# Reading a minibinder interface on a DUF2620 protein

Let's begin with a tyrosine, the only aromatic residue at our site, set among methionines, isoleucines, a run of glycines and a few positive charges. It belongs to our target, a DUF2620 family protein from Erysipelotrichaceae.

Here is the target: MLKIECCGLTALQTKQIIEKKFPGLVETSLDPDMIAARKVKSGDVDFYLGSCMTGGGGSIATAIMVLGYGNCLTVSKQGNCPNEKQIRHLIYSGNHKAFGYVKTHTEQVVPALVQALIDKSEGKPE

And here is our starting minibinder: SDELFDAFFDLVENAADNYSDESADERFDELARLLRKNFKRQVRHSPEREAMERGFEDMLAEFRRAMRQKLERRRQ

Here is the predicted structure of the unmutated complex.
Amino acid sequence: MLKIECCGLTALQTKQIIEKKFPGLVETSLDPDMIAARKVKSGDVDFYLGSCMTGGGGSIATAIMVLGYGNCLTVSKQGNCPNEKQIRHLIYSGNHKAFGYVKTHTEQVVPALVQALIDKSEGKPE
Amino acid sequence: SDELFDAFFDLVENAADNYSDESADERFDELARLLRKNFKRQVRHSPEREAMERGFEDMLAEFRRAMRQKLERRRQ
């Protein structure tokens, strides 16, 4: 069972989407960004999902500060919301622990992102 | 960078116990300067660098406000 911290401007929405679509597959948490990022760094939680105003700042900046830039991925930015196939490719192409996305892209990004993380953790092909 | 981040977090949470208003802000500025230097180095090649730096400054502003609110509450 994956453990995911839901952070940033739409953290509650992210949590609700995950609970509805992936019942029994993901354990979600709502912690302050700094605490959430520290839990991912220690390995207590697997992933950090952070929603931001513009895609490259806010909540992901906290994750970068705690986890390091190389462990963080900007999934979407203002004016550029990737589709499910593009998100899956991003996830399979790296081993990032934190993911940033624009708050208005939450409903498109979160299902695809979490599905890709689950499939990858189960050894499924891209 | 773990020690720097831990010192910053400890300041924000505990300034009311350990600092005057002026010394808390001075310590905050010192730690923020070091954190900013490190953050800028980490993101220097990112195509999202400017947005990430803006987000970092927004985060610092939120932490300073939280610290100052704790300092104000100790007088009440």

Every structure and binding outcome here comes from prediction, and none has been measured.

That tyrosine is the target's Tyr69. The binder, built from three helices, surrounds it with Gln42, Val43, Ser46 and Met52. Nearby, the target's Met65 meets the binder's Phe5, Leu35 and Met59, while acidic binder residues pair with the target's Arg38, Lys41 and Lys77. We compare each variant with the working design, the best one so far, and every mutation is in the binder.

## 1. Phe5Trp/Gly55Glu

For the Phe5Trp/Gly55Glu variant, we'd expect binding to be far weaker than the starting design's. No reliable complex emerges, so we reason from the old contacts. Phe5, in the first helix, lies against the target's Met34, Arg38, Met65 and Val66. Gly55, in the third, just grazes the target's Gly57, Gly58 and Ala61. Tryptophan may be too bulky, or glutamate may force a charge into a tight space; we cannot separate the two.

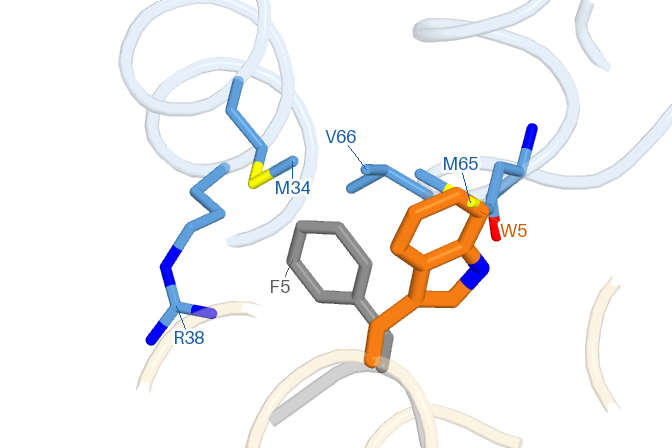
Phe5Trp is laid onto the earlier pose, with the old side chain gray, the new one orange and the target's Met34, Arg38, Met65 and Val66 blue. Here and below, any dashes link polar atoms that lie close in one sampled model; the text counts only contacts that most of the models share.

## 2. Val12Met

With Val12Met, binding is expected to increase. This first-helix position makes no steady target contact before or after, and the salt bridge from the binder's Asp6 to the target's Arg38 disappears, so the contacts don't explain the gain. Perhaps methionine, which suits helices better than valine, steadies the fold. We carry it forward.

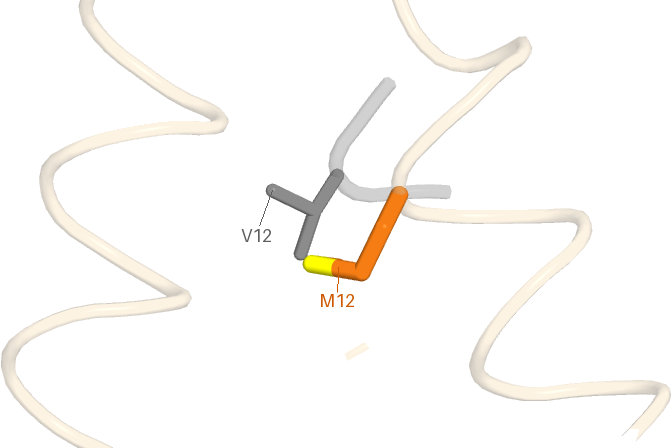
Val12Met is shown with no target residue close enough to draw.

## 3. Gln42Asn/Met52Phe

The binder with Gln42Asn/Met52Phe is a weaker predicted hit than the working design. Gln42, in the second helix, rests on the target's Tyr69 and hydrogen-bonds to its backbone. Asparagine, one carbon shorter, hardly reaches that tyrosine. In the third helix, Phe52 keeps methionine's contacts with the target's Ile64 and Tyr69 and adds Gly56 and Ile60. The lost hydrogen bond may outweigh the added packing, though this pair alone cannot tell us.

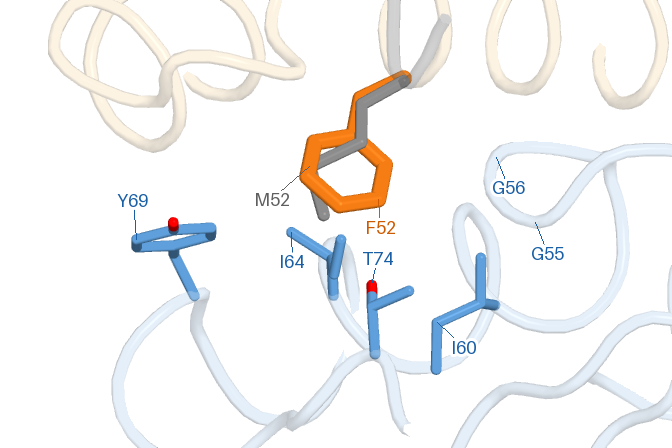
Met52Phe is shown beside the target's Gly56, Ile60, Ile64 and Tyr69.

## 4. Phe39Ser

For this binder, Phe39Ser is predicted to hinder binding severely. Phe39 reaches from the second helix onto the target's Ala61 and Ile64, and with serine there we get no dependable bound structure. A small polar side chain presumably leaves a hollow where the ring covers a hydrophobic stretch of target helix.

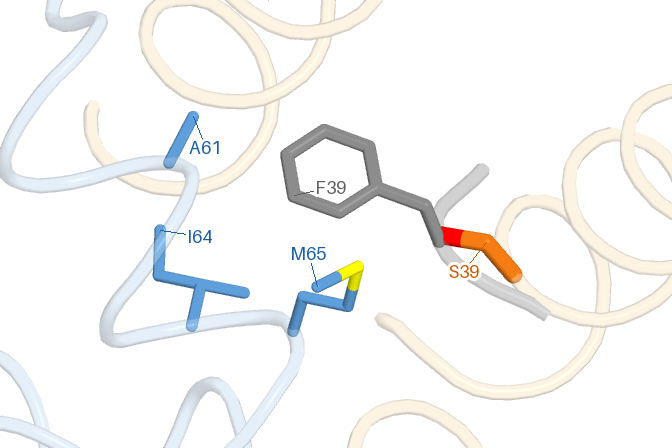
Phe39Ser is laid onto the earlier pose, near the target's Ala61, Ile64 and Met65.

## 5. Val43Ala/Ala51Leu

Against this target, Val43Ala/Ala51Leu is computed to be strongly unfavorable. In the working design, Val43 of the second helix sits against the target's Ile64 and Tyr69, while Ala51 of the third brushes the target's Gly56 and Gly57. The variant cannot be placed with confidence. Trimming valine may cost packing, and leucine may crowd the glycine loop; either or both could be responsible.

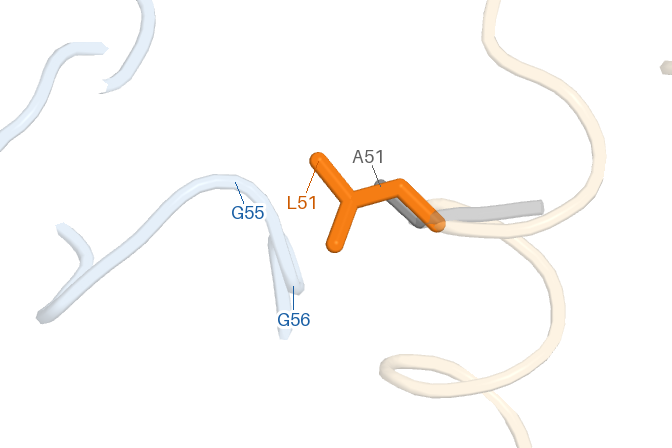
Ala51Leu is laid onto the earlier pose, next to the target's Gly55 and Gly56.

## 6. Met52Arg

For Met52Arg, we'd expect much weaker binding than the working design's. Methionine lies on the target's Ile64 and Tyr69, whereas arginine yields no trustworthy arrangement. Both are long and flexible, so the likely problem is the cost of burying a charge against a largely nonpolar surface.

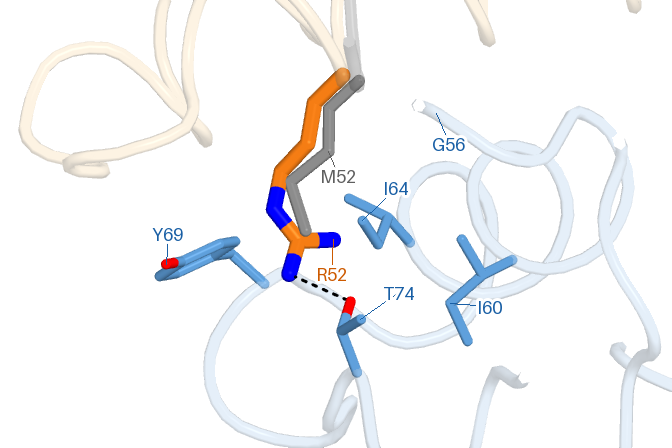
Met52Arg is shown with the target's Gly56, Ile60, Ile64, Tyr69 and Thr74.

## 7. Met52Phe

With Met52Phe on its own, binding is expected to rise above the working design's. The ring again extends the contacts from the target's Ile64 and Tyr69 to Gly56 and Ile60, probably filling this hydrophobic recess more fully. Elsewhere, the binder's Glu48 gains packing and a hydrogen bond with the target's Thr74, and the binder's Phe56 meets the target's Met65.

We keep Met52Phe alongside Val12Met. Now think back to the third variant: it differs from this one only by Gln42Asn, which points to the shortened amide as its liability.

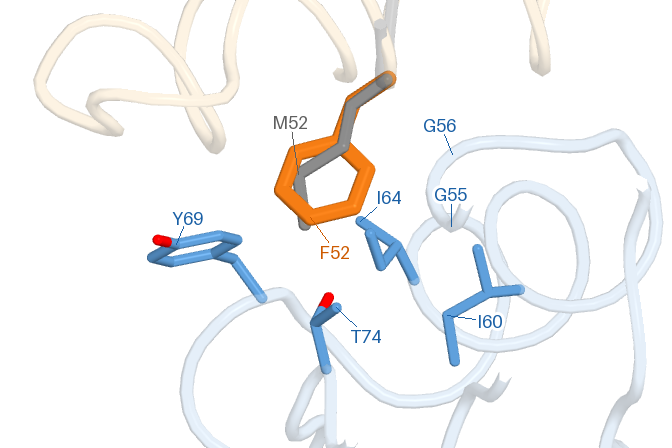
Met52Phe is shown among the target's Gly55, Gly56, Ile60, Ile64, Tyr69 and Thr74.

## 8. Phe9Tyr

The binder with Phe9Tyr is predicted to be comparable to the working design. Either ring, projecting from the first helix, leans on the target's Met34 and Arg38. The added hydroxyl seems to be tolerated without contributing much, and we stay with phenylalanine.

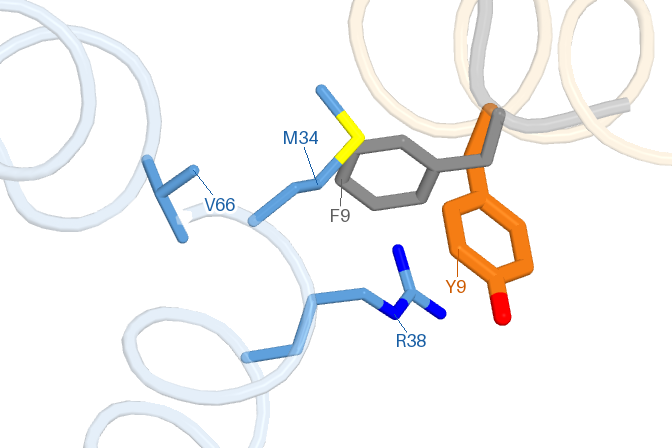
Phe9Tyr is shown beside the target's Met34, Arg38 and Val66.

## 9. Leu35Phe

Leu35Phe hinders binding in the prediction. Both side chains reach from the second helix to the target's Met65, so the contacts offer no clear explanation. A rigid ring may simply fit this spot less comfortably than leucine does.

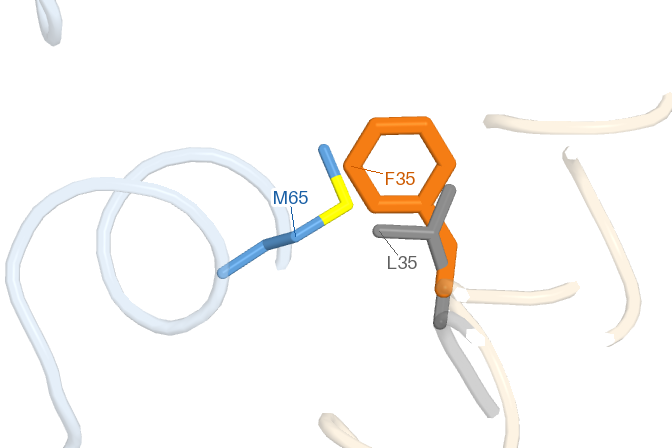
Leu35Phe is shown with the target's Met65.

## 10. Phe52Thr

Phe52Thr is modelled as highly unfavorable. Where phenylalanine covers the target's Gly56, Ile60, Ile64 and Tyr69, threonine only skims Gly56, Ala61 and Ile64. The binder's Glu48 also loses its hydrogen bond to the target's Thr74. Threonine is apparently too short and polar to fill the recess.

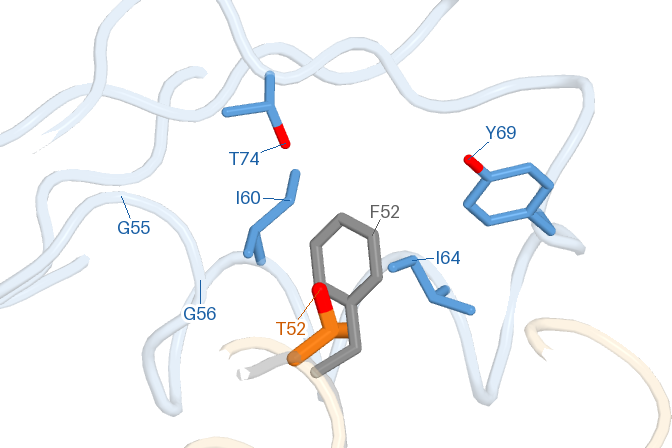
Phe52Thr is shown near the target's Gly56, Ile60, Ile64 and Tyr69.

## 11. Met59Val

For Met59Val, we'd expect binding to be weaker than the working design's. Methionine stretches from the third helix to the target's Thr62 and Met65; valine gives up both and meets Gly58 instead. Since both are hydrophobic, reach seems to matter here, although valine's poorer fit in helices could also contribute.

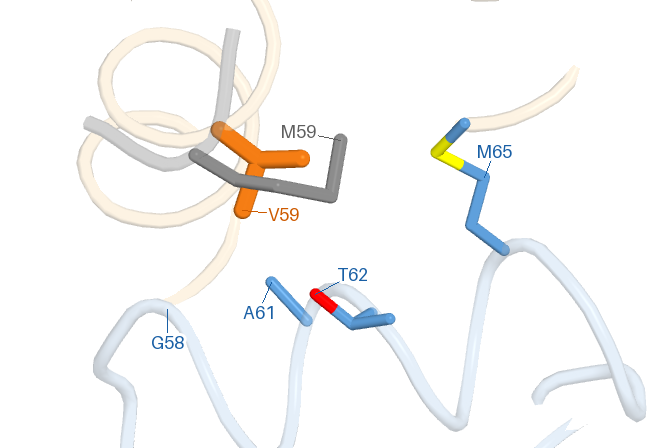
Met59Val is shown with the target's Gly58, Ala61, Thr62 and Met65.

## 12. Phe52Pro

Once Phe52Pro is introduced, binding is expected to fall sharply. The ring that spans the target's Gly56, Ile60, Ile64 and Tyr69 is gone, and no convincing complex remains. Proline is compact and lacks a backbone amide hydrogen, so it may both empty the recess and distort the third helix.

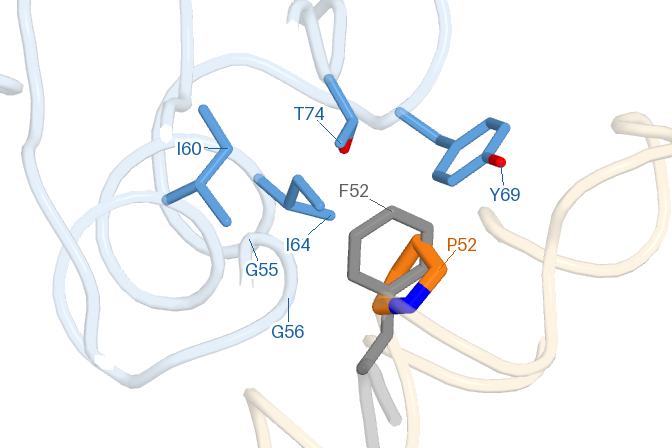
Phe52Pro is shown beside the target's Gly56, Ile60, Ile64 and Tyr69.

## 13. Phe5Val

The binder with Phe5Val is a stronger predicted hit than the working design. By now Phe5 touches only the target's Met65 and Val66, and valine keeps just Met65, so added contact cannot account for the gain. A smaller side chain might let the first helix settle more easily. That would fit the earlier tryptophan result, though a second mutation clouds that comparison. Val5 joins the working design.

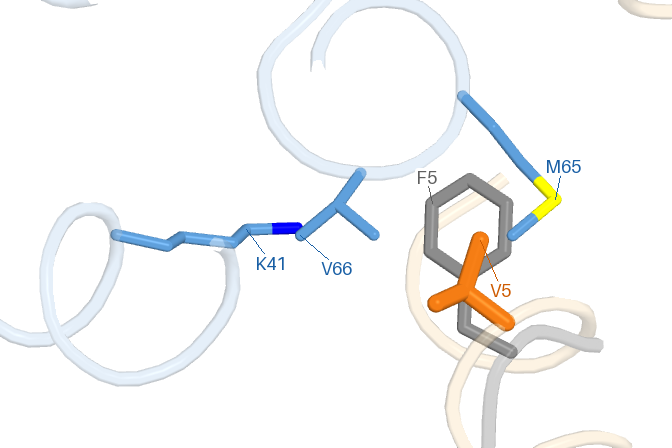
Phe5Val is shown with the target's Lys41, Met65 and Val66.

## 14. Glu48Asp/Phe63Gln

For this binder, Glu48Asp/Phe63Gln is predicted to help binding greatly. In the loop before the third helix, Asp48 keeps glutamate's salt bridge and packing with the target's Lys77 but leaves Thr74. In the third helix, Phe63 rests on the target's Met34, which glutamine scarcely touches.

The new contacts are elsewhere: the binder's Val5 reaches the target's Val66, and the binder's Phe8 and Phe39 both meet the target's Met65, although Met59 lets go of the target's Thr62. The binder may be reseating around Met65. We carry both mutations forward, unable to credit either alone.

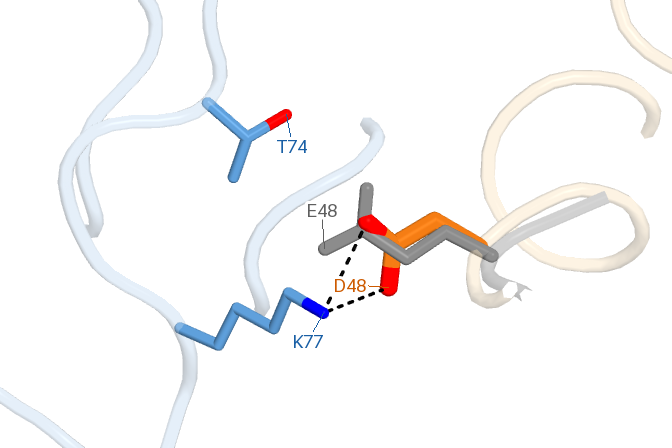
Glu48Asp is shown beside the target's Thr74 and Lys77.

## 15. Ala51Gly

Ala51Gly has essentially no computed effect on binding. Alanine and glycine both make only glancing contact with the target's Gly56, suggesting that the methyl group adds little at the interface. We retain alanine.

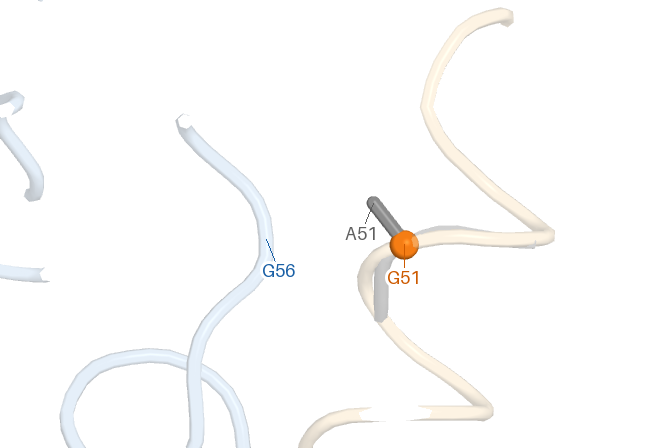
Ala51Gly is shown next to the target's Gly56.

## 16. Gln42Tyr

For Gln42Tyr, we'd expect binding far below the working design's. The new ring lies against the target's Ile64 as well as Tyr69, but glutamine's hydrogen bond to the Tyr69 backbone is lost. Asparagine loses the same bond, so a shorter and a larger replacement both suggest that a well-placed amide matters more here than extra packing.

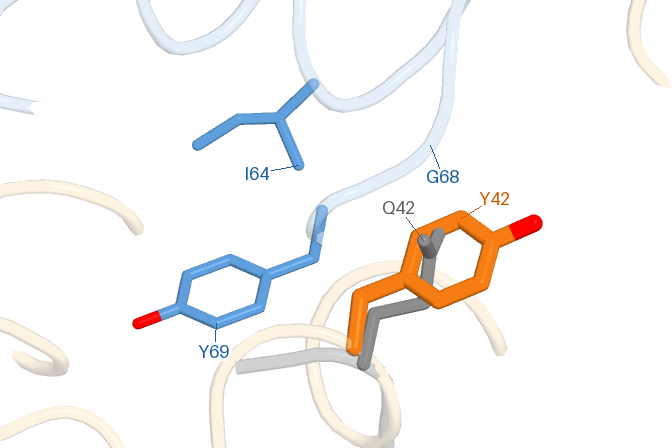
Gln42Tyr is shown with the target's Ile64, Gly68 and Tyr69.

## 17. Phe8Arg/Asp48Ser

With Phe8Arg/Asp48Ser, binding is expected to drop steeply. In the working design, Phe8 of the first helix covers the target's Met34 and Met65, and Asp48 pairs with the target's Lys77. The variant has no well-defined bound position. Arginine would bring a charge to two methionines, and serine cannot form the salt bridge, so either could do the damage.

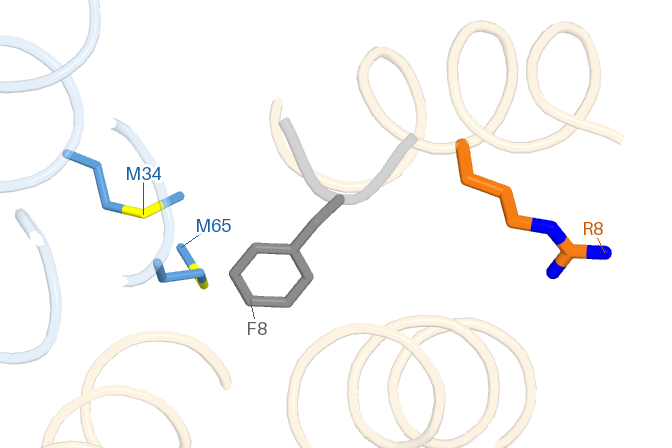
Phe8Arg is laid onto the earlier pose, beside the target's Met34 and Met65.

## What this target wants from a binder

Our best design is variant 14, which carries Phe5Val/Val12Met/Glu48Asp/Met52Phe/Phe63Gln and is predicted to bind far better than the start.

Here is its sequence: SDELVDAFFDLMENAADNYSDESADERFDELARLLRKNFKRQVRHSPDREAFERGFEDMLAEQRRAMRQKLERRRQ

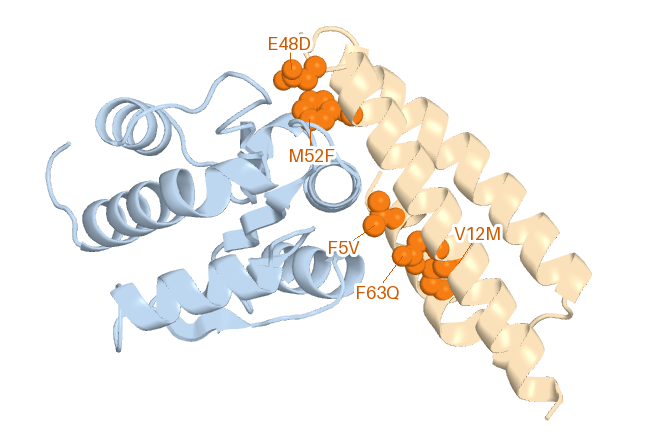
The whole final complex is shown with the target pale blue, the binder pale orange and the side chains that differ from the start as orange spheres.

The predictions favor a fitted hydrophobic cover for the target's Met65, supplied by the binder's Val5, Phe8, Leu35, Phe39, Phe56 and Met59. Size matters at each position tested: valine does better than phenylalanine at 5, leucine better than phenylalanine at 35, phenylalanine far better than serine at 39, and methionine better than valine at 59. At binder position 9, either phenylalanine or tyrosine serves against the target's Met34 and Arg38.

Around the target's Tyr69, they favor phenylalanine at binder position 52 and a hydrogen-bonding glutamine at 42, with Val43 and Ser46 alongside. At the rim, the binder's acidic Asp2, Glu13 and Asp48 pair with the target's Lys41, Arg38 and Lys77, respectively. Away from the contacts, methionine is preferred to valine at 12.

They argue against charged or small polar residues in the hydrophobic center, proline at 52, and replacements at 42 that give up the backbone hydrogen bond. More tentatively, since the evidence comes from paired mutations, they favor keeping binder positions 51 and 55 small where they face the target's glycines.